Interviewer: An asparagine on a helix of MsgA, a virulence protein from Salmonella typhi, lies where the heavy-chain loops of our starting antibody Fv converge.

The target is: MFVELVYDKRNVEGLPGAREIILNELTKRVHQLFPDAQVKVKPMQANALNSDCTKTEKERLHRMLEEMFEEADMWLVAE

The starting design is: VH: QVQLVESGGGVVRPGRSLRLSCAASGFTVRFYRFNWVRQAPGKGLEWVAYINVFGLAKYYRDSVKGRFTISRDDSKNTLYLQMNSLRTEDTAVYYCAREPNGFGPILDEDDVKEVWGLGTTVTVSS VL: DIVMTQSPLSLSVTPGEPASISCRSSQSLVDEYGEEALDWYLQKPGHSPQLLIYLASERASGVPDRFSGSGSGTEYTLKISRVEAEDVGVYYCMQTFQYPYTFGQGTKLEIK

Predicted starting complex, target first:
Amino acid sequence: MFVELVYDKRNVEGLPGAREIILNELTKRVHQLFPDAQVKVKPMQANALNSDCTKTEKERLHRMLEEMFEEADMWLVAE
Amino acid sequence: QVQLVESGGGVVRPGRSLRLSCAASGFTVRFYRFNWVRQAPGKGLEWVAYINVFGLAKYYRDSVKGRFTISRDDSKNTLYLQMNSLRTEDTAVYYCAREPNGFGPILDEDDVKEVWGLGTTVTVSS
Amino acid sequence: DIVMTQSPLSLSVTPGEPASISCRSSQSLVDEYGEEALDWYLQKPGHSPQLLIYLASERASGVPDRFSGSGSGTEYTLKISRVEAEDVGVYYCMQTFQYPYTFGQGTKLEIK
């Protein structure tokens, strides 16, 4: 299974190490759903979720992503 | 119905200050990037200032640096432009605009839309 | 600063006929991922600007398919395949490649 989060790099401008912090948190949460998934992040000027998952699996990823970003104060700016 | 509404414009003399507000409804500003864009009477569009998500990156056009400050108050769902030491060349309609592709809300169909307010007029004259 | 130069600055078009507006930048707008950081806007009389095209060629939500964008590097084009009365206004290109963001001078489109 493959999961790639494409995120708009302008959203984290001014946050050192943001790409690695996002990758680590995404990997942790994706592995709670799909332990063997390959996880990548790609900073661009767009938002997307790329995966070879089924429609049902993609819905679970979307729900997890909503929760992950709602909690961003806990994991992105905790340092 | 996502909406931005600017306020705080008015007529002032050179050297005075104004604070513009941009109130959002139908979405939360927390995860979005914003610009202020102005248009002098009968003239084209001119980018003024930018603020990113978290407020850690702010950028200004050279002619307003040191005089204008963009800010956000996510608890009030509002953006601000503090304009100090106003000059006659700052006379314009000021628009607040939300950039698309917010931090995190990739499931929201509204996320891909750019949103503009209706503008608020600032007139600086002696 | 990146200078954006539009041509023509004024355009008068018979309804149903095509229109074309060009935009040239003082440097390449192609980013490290191969995407063109160039947007097109329409400002209708008495209204705030509205986004038509982003990333040089992508139509914004709700924009009719008679609007198309093309180009790369330093040269970009907005085309309207059949101009309608509602298309009147001023068209702007804007680069989002680097700060400060900059607009072209605008192209006023009128109906003959």

What surrounds that asparagine?

Designer: It is target N11, numbering sequentially along each chain. Heavy R33 and the backbone of heavy N101 and G102 hydrogen-bond to it, while heavy V53 and F103 rest against it. Every structure and outcome we discuss is a computed prediction, unverified by measurement.

Interviewer: Call the best design at any point the parent sequence. Following heavy A57I/I106Y/V112Q, how does binding compare?

Designer: It is predicted to be slightly better, and the edits are kept. In CDR-H2, the larger I57 packs against target E13, which alanine only grazes. In CDR-H3, Y106 brushes target N47 as isoleucine does, and Q112 now just reaches it. No edit can be credited separately.

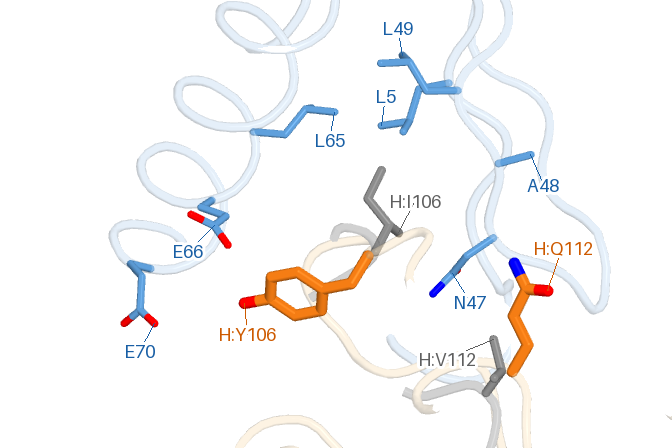
Heavy I106Y/V112Q near target L5, N47, A48 and L65, with old side chains gray, new ones orange and target residues blue. Only one of the repeated predictions is pictured each time, with dashes for its possible hydrogen bonds; the text follows the consensus of the predictions, so the two can differ.

Interviewer: Could heavy F31L weaken the interaction?

Designer: Unlikely; predicted binding stays similar, and the parent sequence stands. This CDR-H1 side chain shifts from target E70 to F69, while heavy R30 picks up E70. Other contacts come and go, suggesting an even trade.

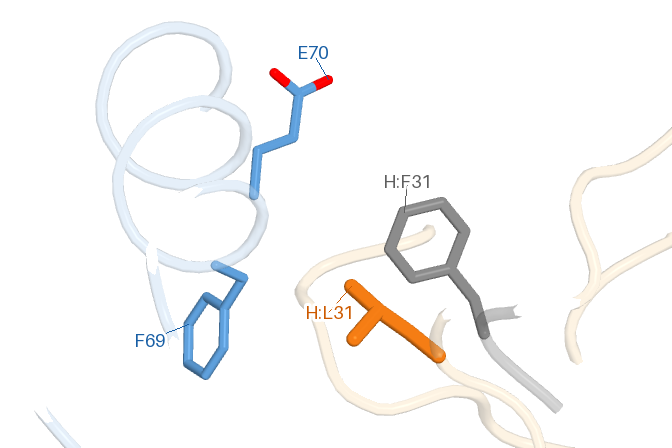
Heavy F31L beside target F69 and E70.

Interviewer: With light Y99R, would you call the binder stronger or weaker?

Designer: Stronger, as modelled, so this becomes the parent sequence. The CDR-L3 tyrosine hardly reaches target E13, whereas the long, positive arginine forms a salt bridge with it. Light E35 also pairs with target K9. Matching charges probably explains the gain.

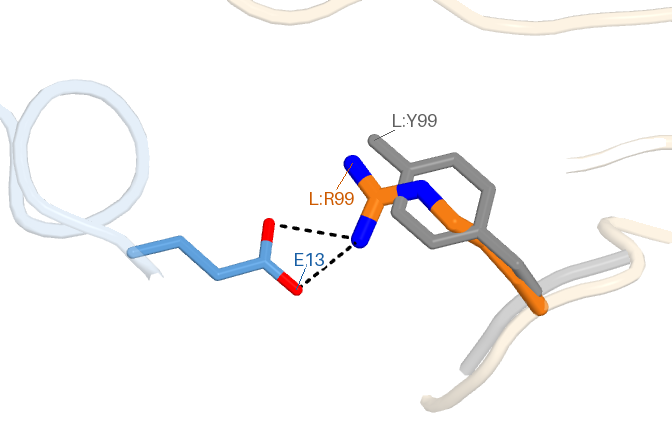
Light Y99R beside target E13.

Interviewer: Is heavy R33E/I57H/P105S enhancing, neutral or detrimental?

Designer: Severely detrimental in the prediction, and discarded. In the parent sequence, heavy R33 forms a salt bridge with target D8 and a hydrogen bond with N11, heavy I57 meets target E13, and heavy P105 lies against target N47 and F69. The variant cannot be placed reliably, so its contacts are unknown. Glutamate might repel target D8, but this step does not isolate that.

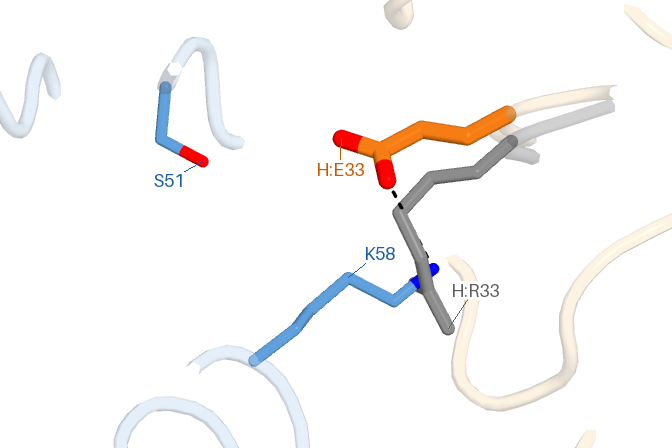
Heavy R33E, with the old binder laid onto the new pose and target S51 and K58 drawn.

Interviewer: What is the effect of heavy K58A?

Designer: Neutral, by prediction, so it is not kept. Neither lysine nor alanine at this CDR-H2 position makes lasting contact with the target, which probably explains the tolerance.

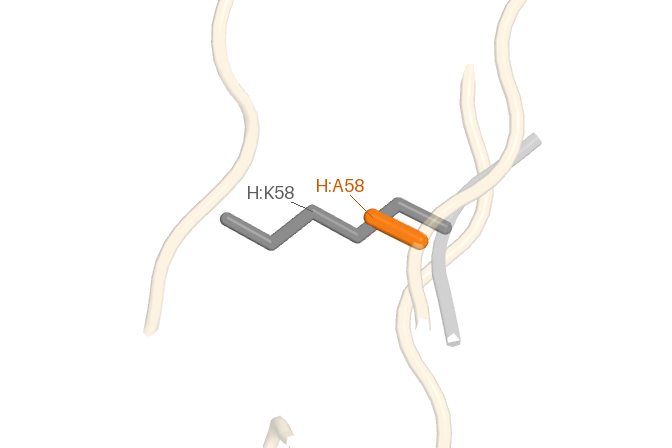
Heavy K58A, with no target residue close enough to draw.

Interviewer: How does heavy R33N/F54T with light Y54T compare with the parent sequence?

Designer: It is predicted to bind worse and is dropped. Heavy N33 still hydrogen-bonds to target N11 but cannot form the salt bridge with D8. Heavy T54 gives up the phenylalanine's hydrophobic contact with target L15 and L76, and light T54, in the framework, loses a faint touch on target Q45. Either heavy-chain loss could plausibly matter.

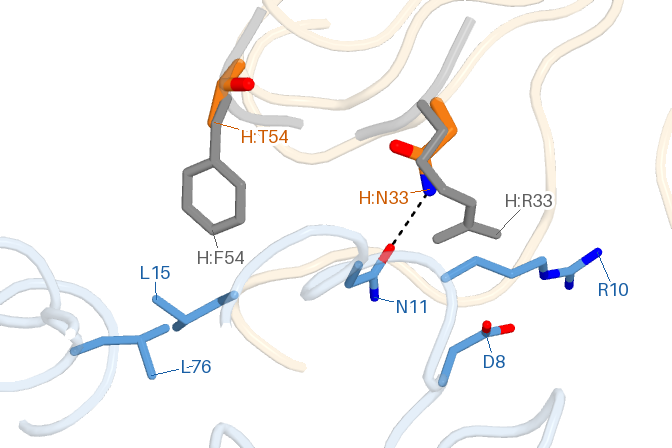
Heavy R33N/F54T among target D8, R10, N11, L15 and L76.

Interviewer: Could heavy R30N weaken the interaction?

Designer: Yes, predicted binding is probably weaker, so arginine stays. It forms a salt bridge from CDR-H1 to target D73, while the shorter, uncharged asparagine holds nothing steadily. Nearby packing also loosens, including heavy F54 on target L76, so the cost may go beyond charge.

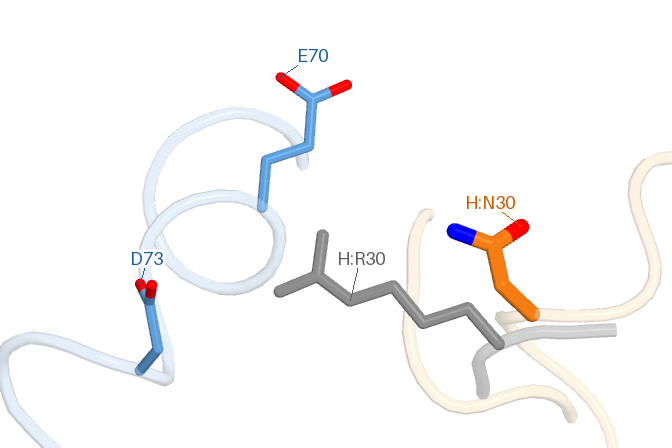
Heavy R30N near target E70 and D73.

Interviewer: Would heavy R33Y/F54W/P105V give a stronger or weaker binder?

Designer: Far weaker, as computed, and it is set aside. Heavy Y33 hydrogen-bonds to target D8 and R10 but loses arginine's salt bridge and its hydrogen bond to N11. Heavy W54 spreads over target V12, L15, L76 and V77. Heavy V105 trades proline's packing for a backbone hydrogen bond to target N47, and heavy G102 loses its bond to target N11. Disruption around N11 may outweigh the added contact.

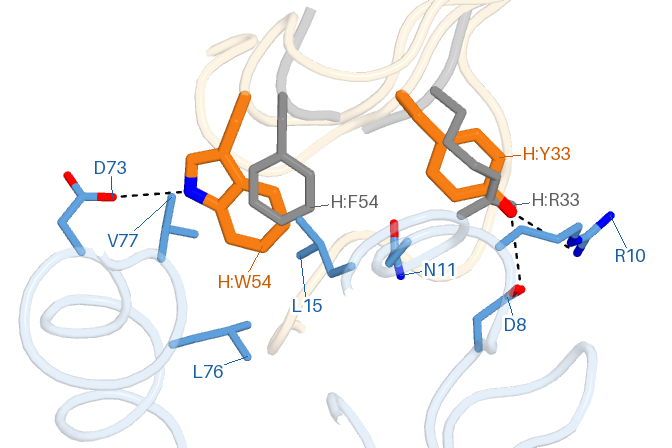
Heavy R33Y/F54W among target D8, R10, N11, L15, D73 and L76.

Interviewer: How would you classify heavy F103L/L107G?

Designer: Slightly enhancing, in the model, and both edits carry forward. Heavy L103 keeps the ring's contacts with target N11 and F69 but not L76. Heavy G107 leaves target N47 and A48 and only skims H62. Although heavy F54 gains target V77, the contacts do not readily explain the improvement.

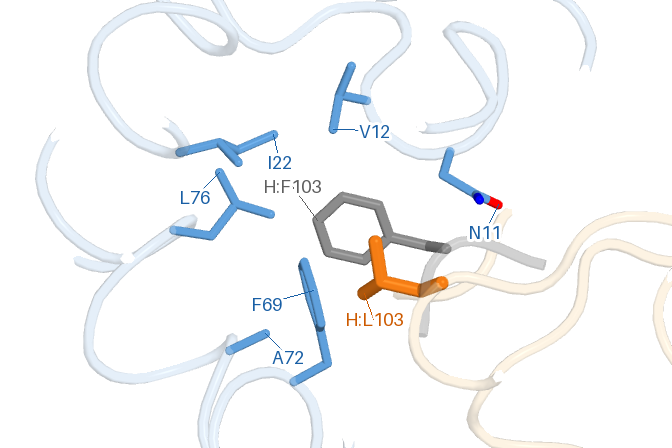
Heavy F103L among target N11, V12, F69, A72 and L76.

Interviewer: Briefly, what is the effect of heavy F31L/N52Q/P100R?

Designer: Slightly positive for predicted binding, giving a new parent sequence. Heavy Q52 hydrogen-bonds to the backbone of target R10 and E13, where the shorter asparagine has no stable contact. Heavy R100 replaces a barely engaged proline and bonds to the backbone of target Q45, though it sits near the like-charged R10. Heavy L31 loosens from target E70. The new hydrogen bonds may be responsible, since F31L alone is neutral in the earlier step.

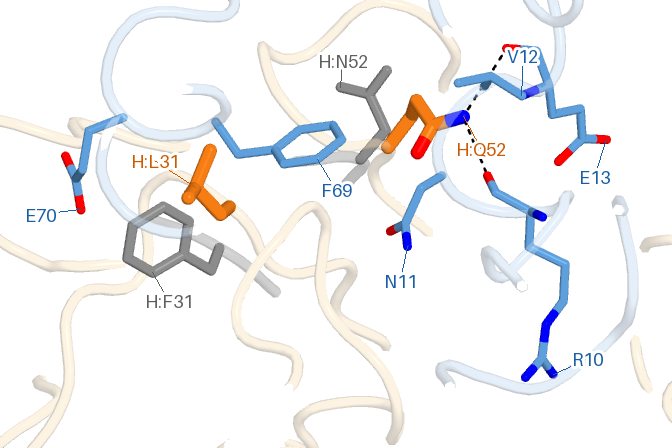
Heavy F31L/N52Q near target R10, N11, E13, F69 and E70.

Interviewer: Following heavy Y106F, how does binding compare?

Designer: It is predicted to be comparable, and tyrosine stays. By now, heavy Y106 nestles against target L5, Y7, N47, A48, L65 and F69. Phenylalanine covers the same largely hydrophobic patch, suggesting that the hydroxyl adds little.

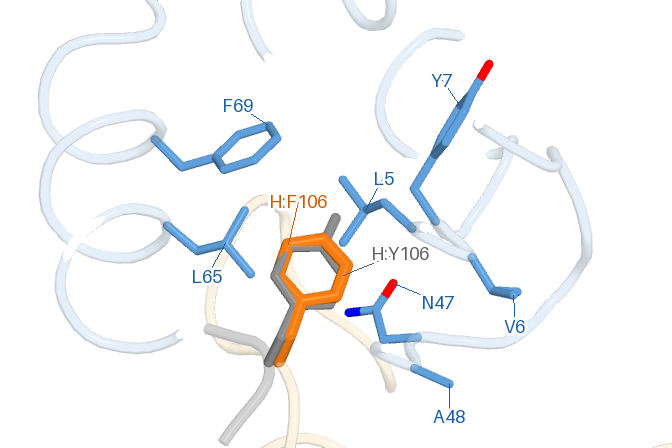
Heavy Y106F among target L5, Y7, N47, A48, L65 and F69.

Interviewer: Could heavy F54W weaken the interaction?

Designer: Unlikely; it is expected to stay similar, so the parent sequence is unchanged. Phenylalanine contacts target A72 and V77, and tryptophan adds D73 and L76. Heavy R30 loses its salt bridge with target D73, however, and the larger ring seems to bring no net benefit.

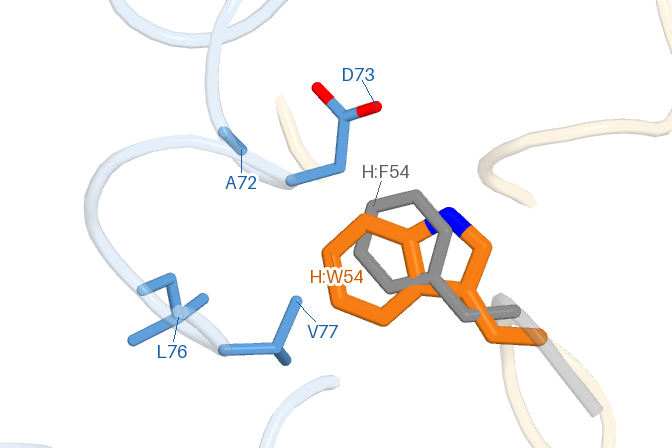
Heavy F54W beside target A72, D73, L76 and V77.

Interviewer: With heavy I57N/L103I, is the binder stronger or weaker?

Designer: Weaker, by prediction, and neither edit is kept. Heavy N57 retains only a trace of isoleucine's packing on target E13. Heavy I103, branched nearer the backbone than leucine, holds target N11 and F69 but loses L76. The salt bridge from heavy R33 to target D8 also disappears. Any of these losses might contribute.

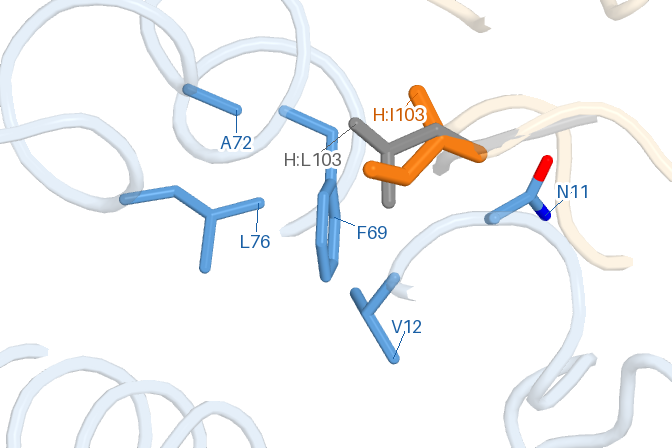
Heavy L103I among target N11, V12, F69, A72 and L76.

Interviewer: Is heavy F34M enhancing, neutral or detrimental?

Designer: Detrimental, as modelled, so phenylalanine remains. Neither side chain has sustained contact with the target, yet heavy R30 loses its bonds to target E70 and D73, and heavy R33 its packing on target N11. I infer that the ring supports CDR-H1 from within.

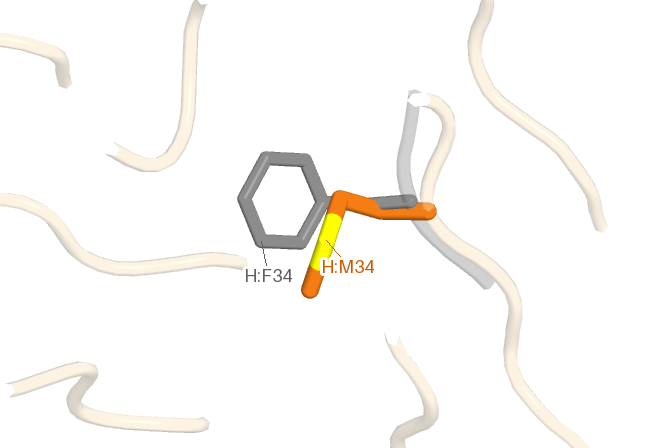
Heavy F34M, with no target residue near enough to show.

Interviewer: What is the effect of heavy N101F/Y106N with light Y33E?

Designer: Neutral, as computed, and the edits are not adopted. Heavy F101 loses asparagine's hydrogen bond to target D8 but keeps the backbone bond to N11 and adds packing on Q45. Heavy N106 abandons the hydrophobic patch for target H62. Light E33 gains a salt bridge with target K9, which tyrosine merely leans on. Gains and losses may cancel.

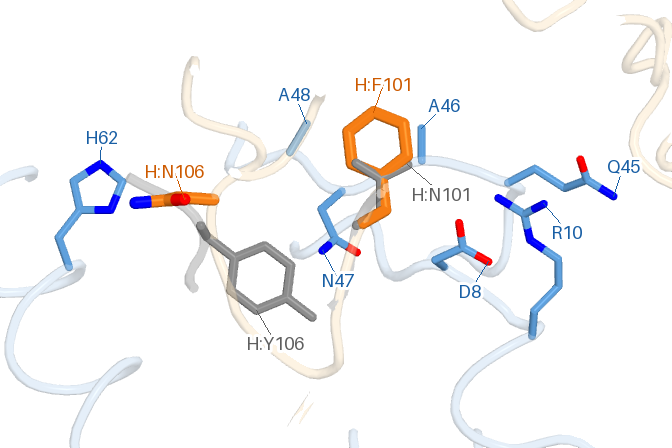
Heavy N101F/Y106N near target D8, Q45, A46, N47 and H62.

Interviewer: How does heavy L103F/Y106I/G107L compare with the parent sequence?

Designer: It is predicted to bind comparably, so nothing carries forward. These edits restore the starting residues. Heavy F103 adds target A72, and heavy I106 withdraws from tyrosine's patch. Heavy L107, unlike glycine, covers target N47 and A48, while heavy P105 takes up target L5 and F69. CDR-H3 apparently has alternative ways to cover this surface.

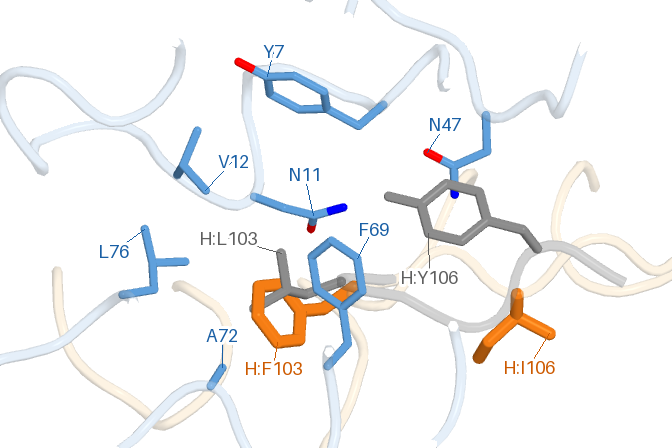
Heavy L103F/Y106I among target Y7, N11, N47, F69, A72 and L76.

Interviewer: Could heavy V53P with light Y33E weaken the interaction?

Designer: Unlikely; modelled binding is similar, and the parent sequence stands. Heavy P53 sits more firmly on target N11 than valine does. In CDR-L1, E33 again pairs with target K9 and exchanges P43 for M44. Losses elsewhere, including heavy L103 on target L76, may offset this.

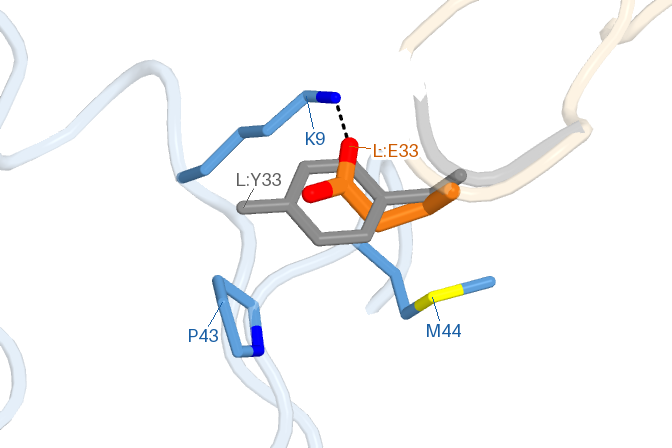
Light Y33E beside target K9, P43 and M44.

Interviewer: Which design comes out best overall?

Designer: The one carrying heavy F31L/N52Q/A57I/P100R/F103L/I106Y/L107G/V112Q and light Y99R. It is predicted to bind far better than the start, with a confidently modelled interface.

Its sequence is: VH: QVQLVESGGGVVRPGRSLRLSCAASGFTVRLYRFNWVRQAPGKGLEWVAYIQVFGLIKYYRDSVKGRFTISRDDSKNTLYLQMNSLRTEDTAVYYCARERNGLGPYGDEDDQKEVWGLGTTVTVSS VL: DIVMTQSPLSLSVTPGEPASISCRSSQSLVDEYGEEALDWYLQKPGHSPQLLIYLASERASGVPDRFSGSGSGTEYTLKISRVEAEDVGVYYCMQTFQRPYTFGQGTKLEIK

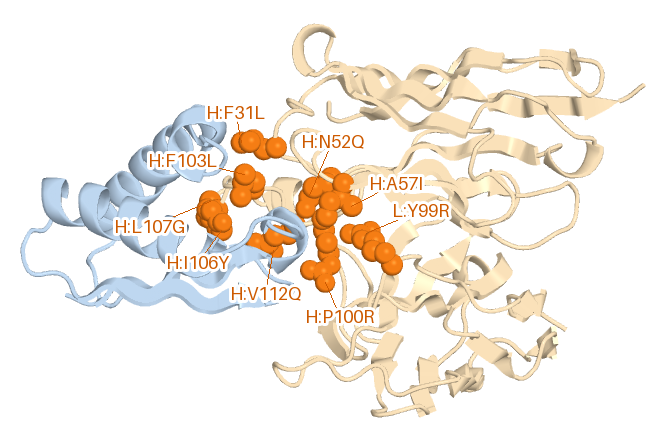
The whole final complex, with the target pale blue, the binder pale orange and side chains that differ from the start as orange spheres.

Interviewer: So what does this target want from a binder?

Designer: The predictions favor a hydrogen-bonded centre around target N11, supplied by heavy R33 and the backbone of heavy N101 and G102, with heavy Q52 reaching the neighbouring target backbone. Around it, they favor complementary charge: arginines at heavy 33, light 99 and probably heavy 30, facing target D8, E13 and D73 respectively. Light Y99R is the only improvement traced to a single edit.

They also favor hydrophobic cover: leucine or phenylalanine at heavy 103 against target F69, an aromatic ring at heavy 54 near target V77, and isoleucine at heavy 57. Tyrosine or phenylalanine at heavy 106 suits the patch around target L5, though neighbouring loop residues can stand in.

They argue against replacing heavy F34, despite its lack of target contact, and for caution at heavy R33, where every replacement accompanies weaker predicted binding, always alongside other edits. Extra bulk or contact alone does not reliably improve the prediction.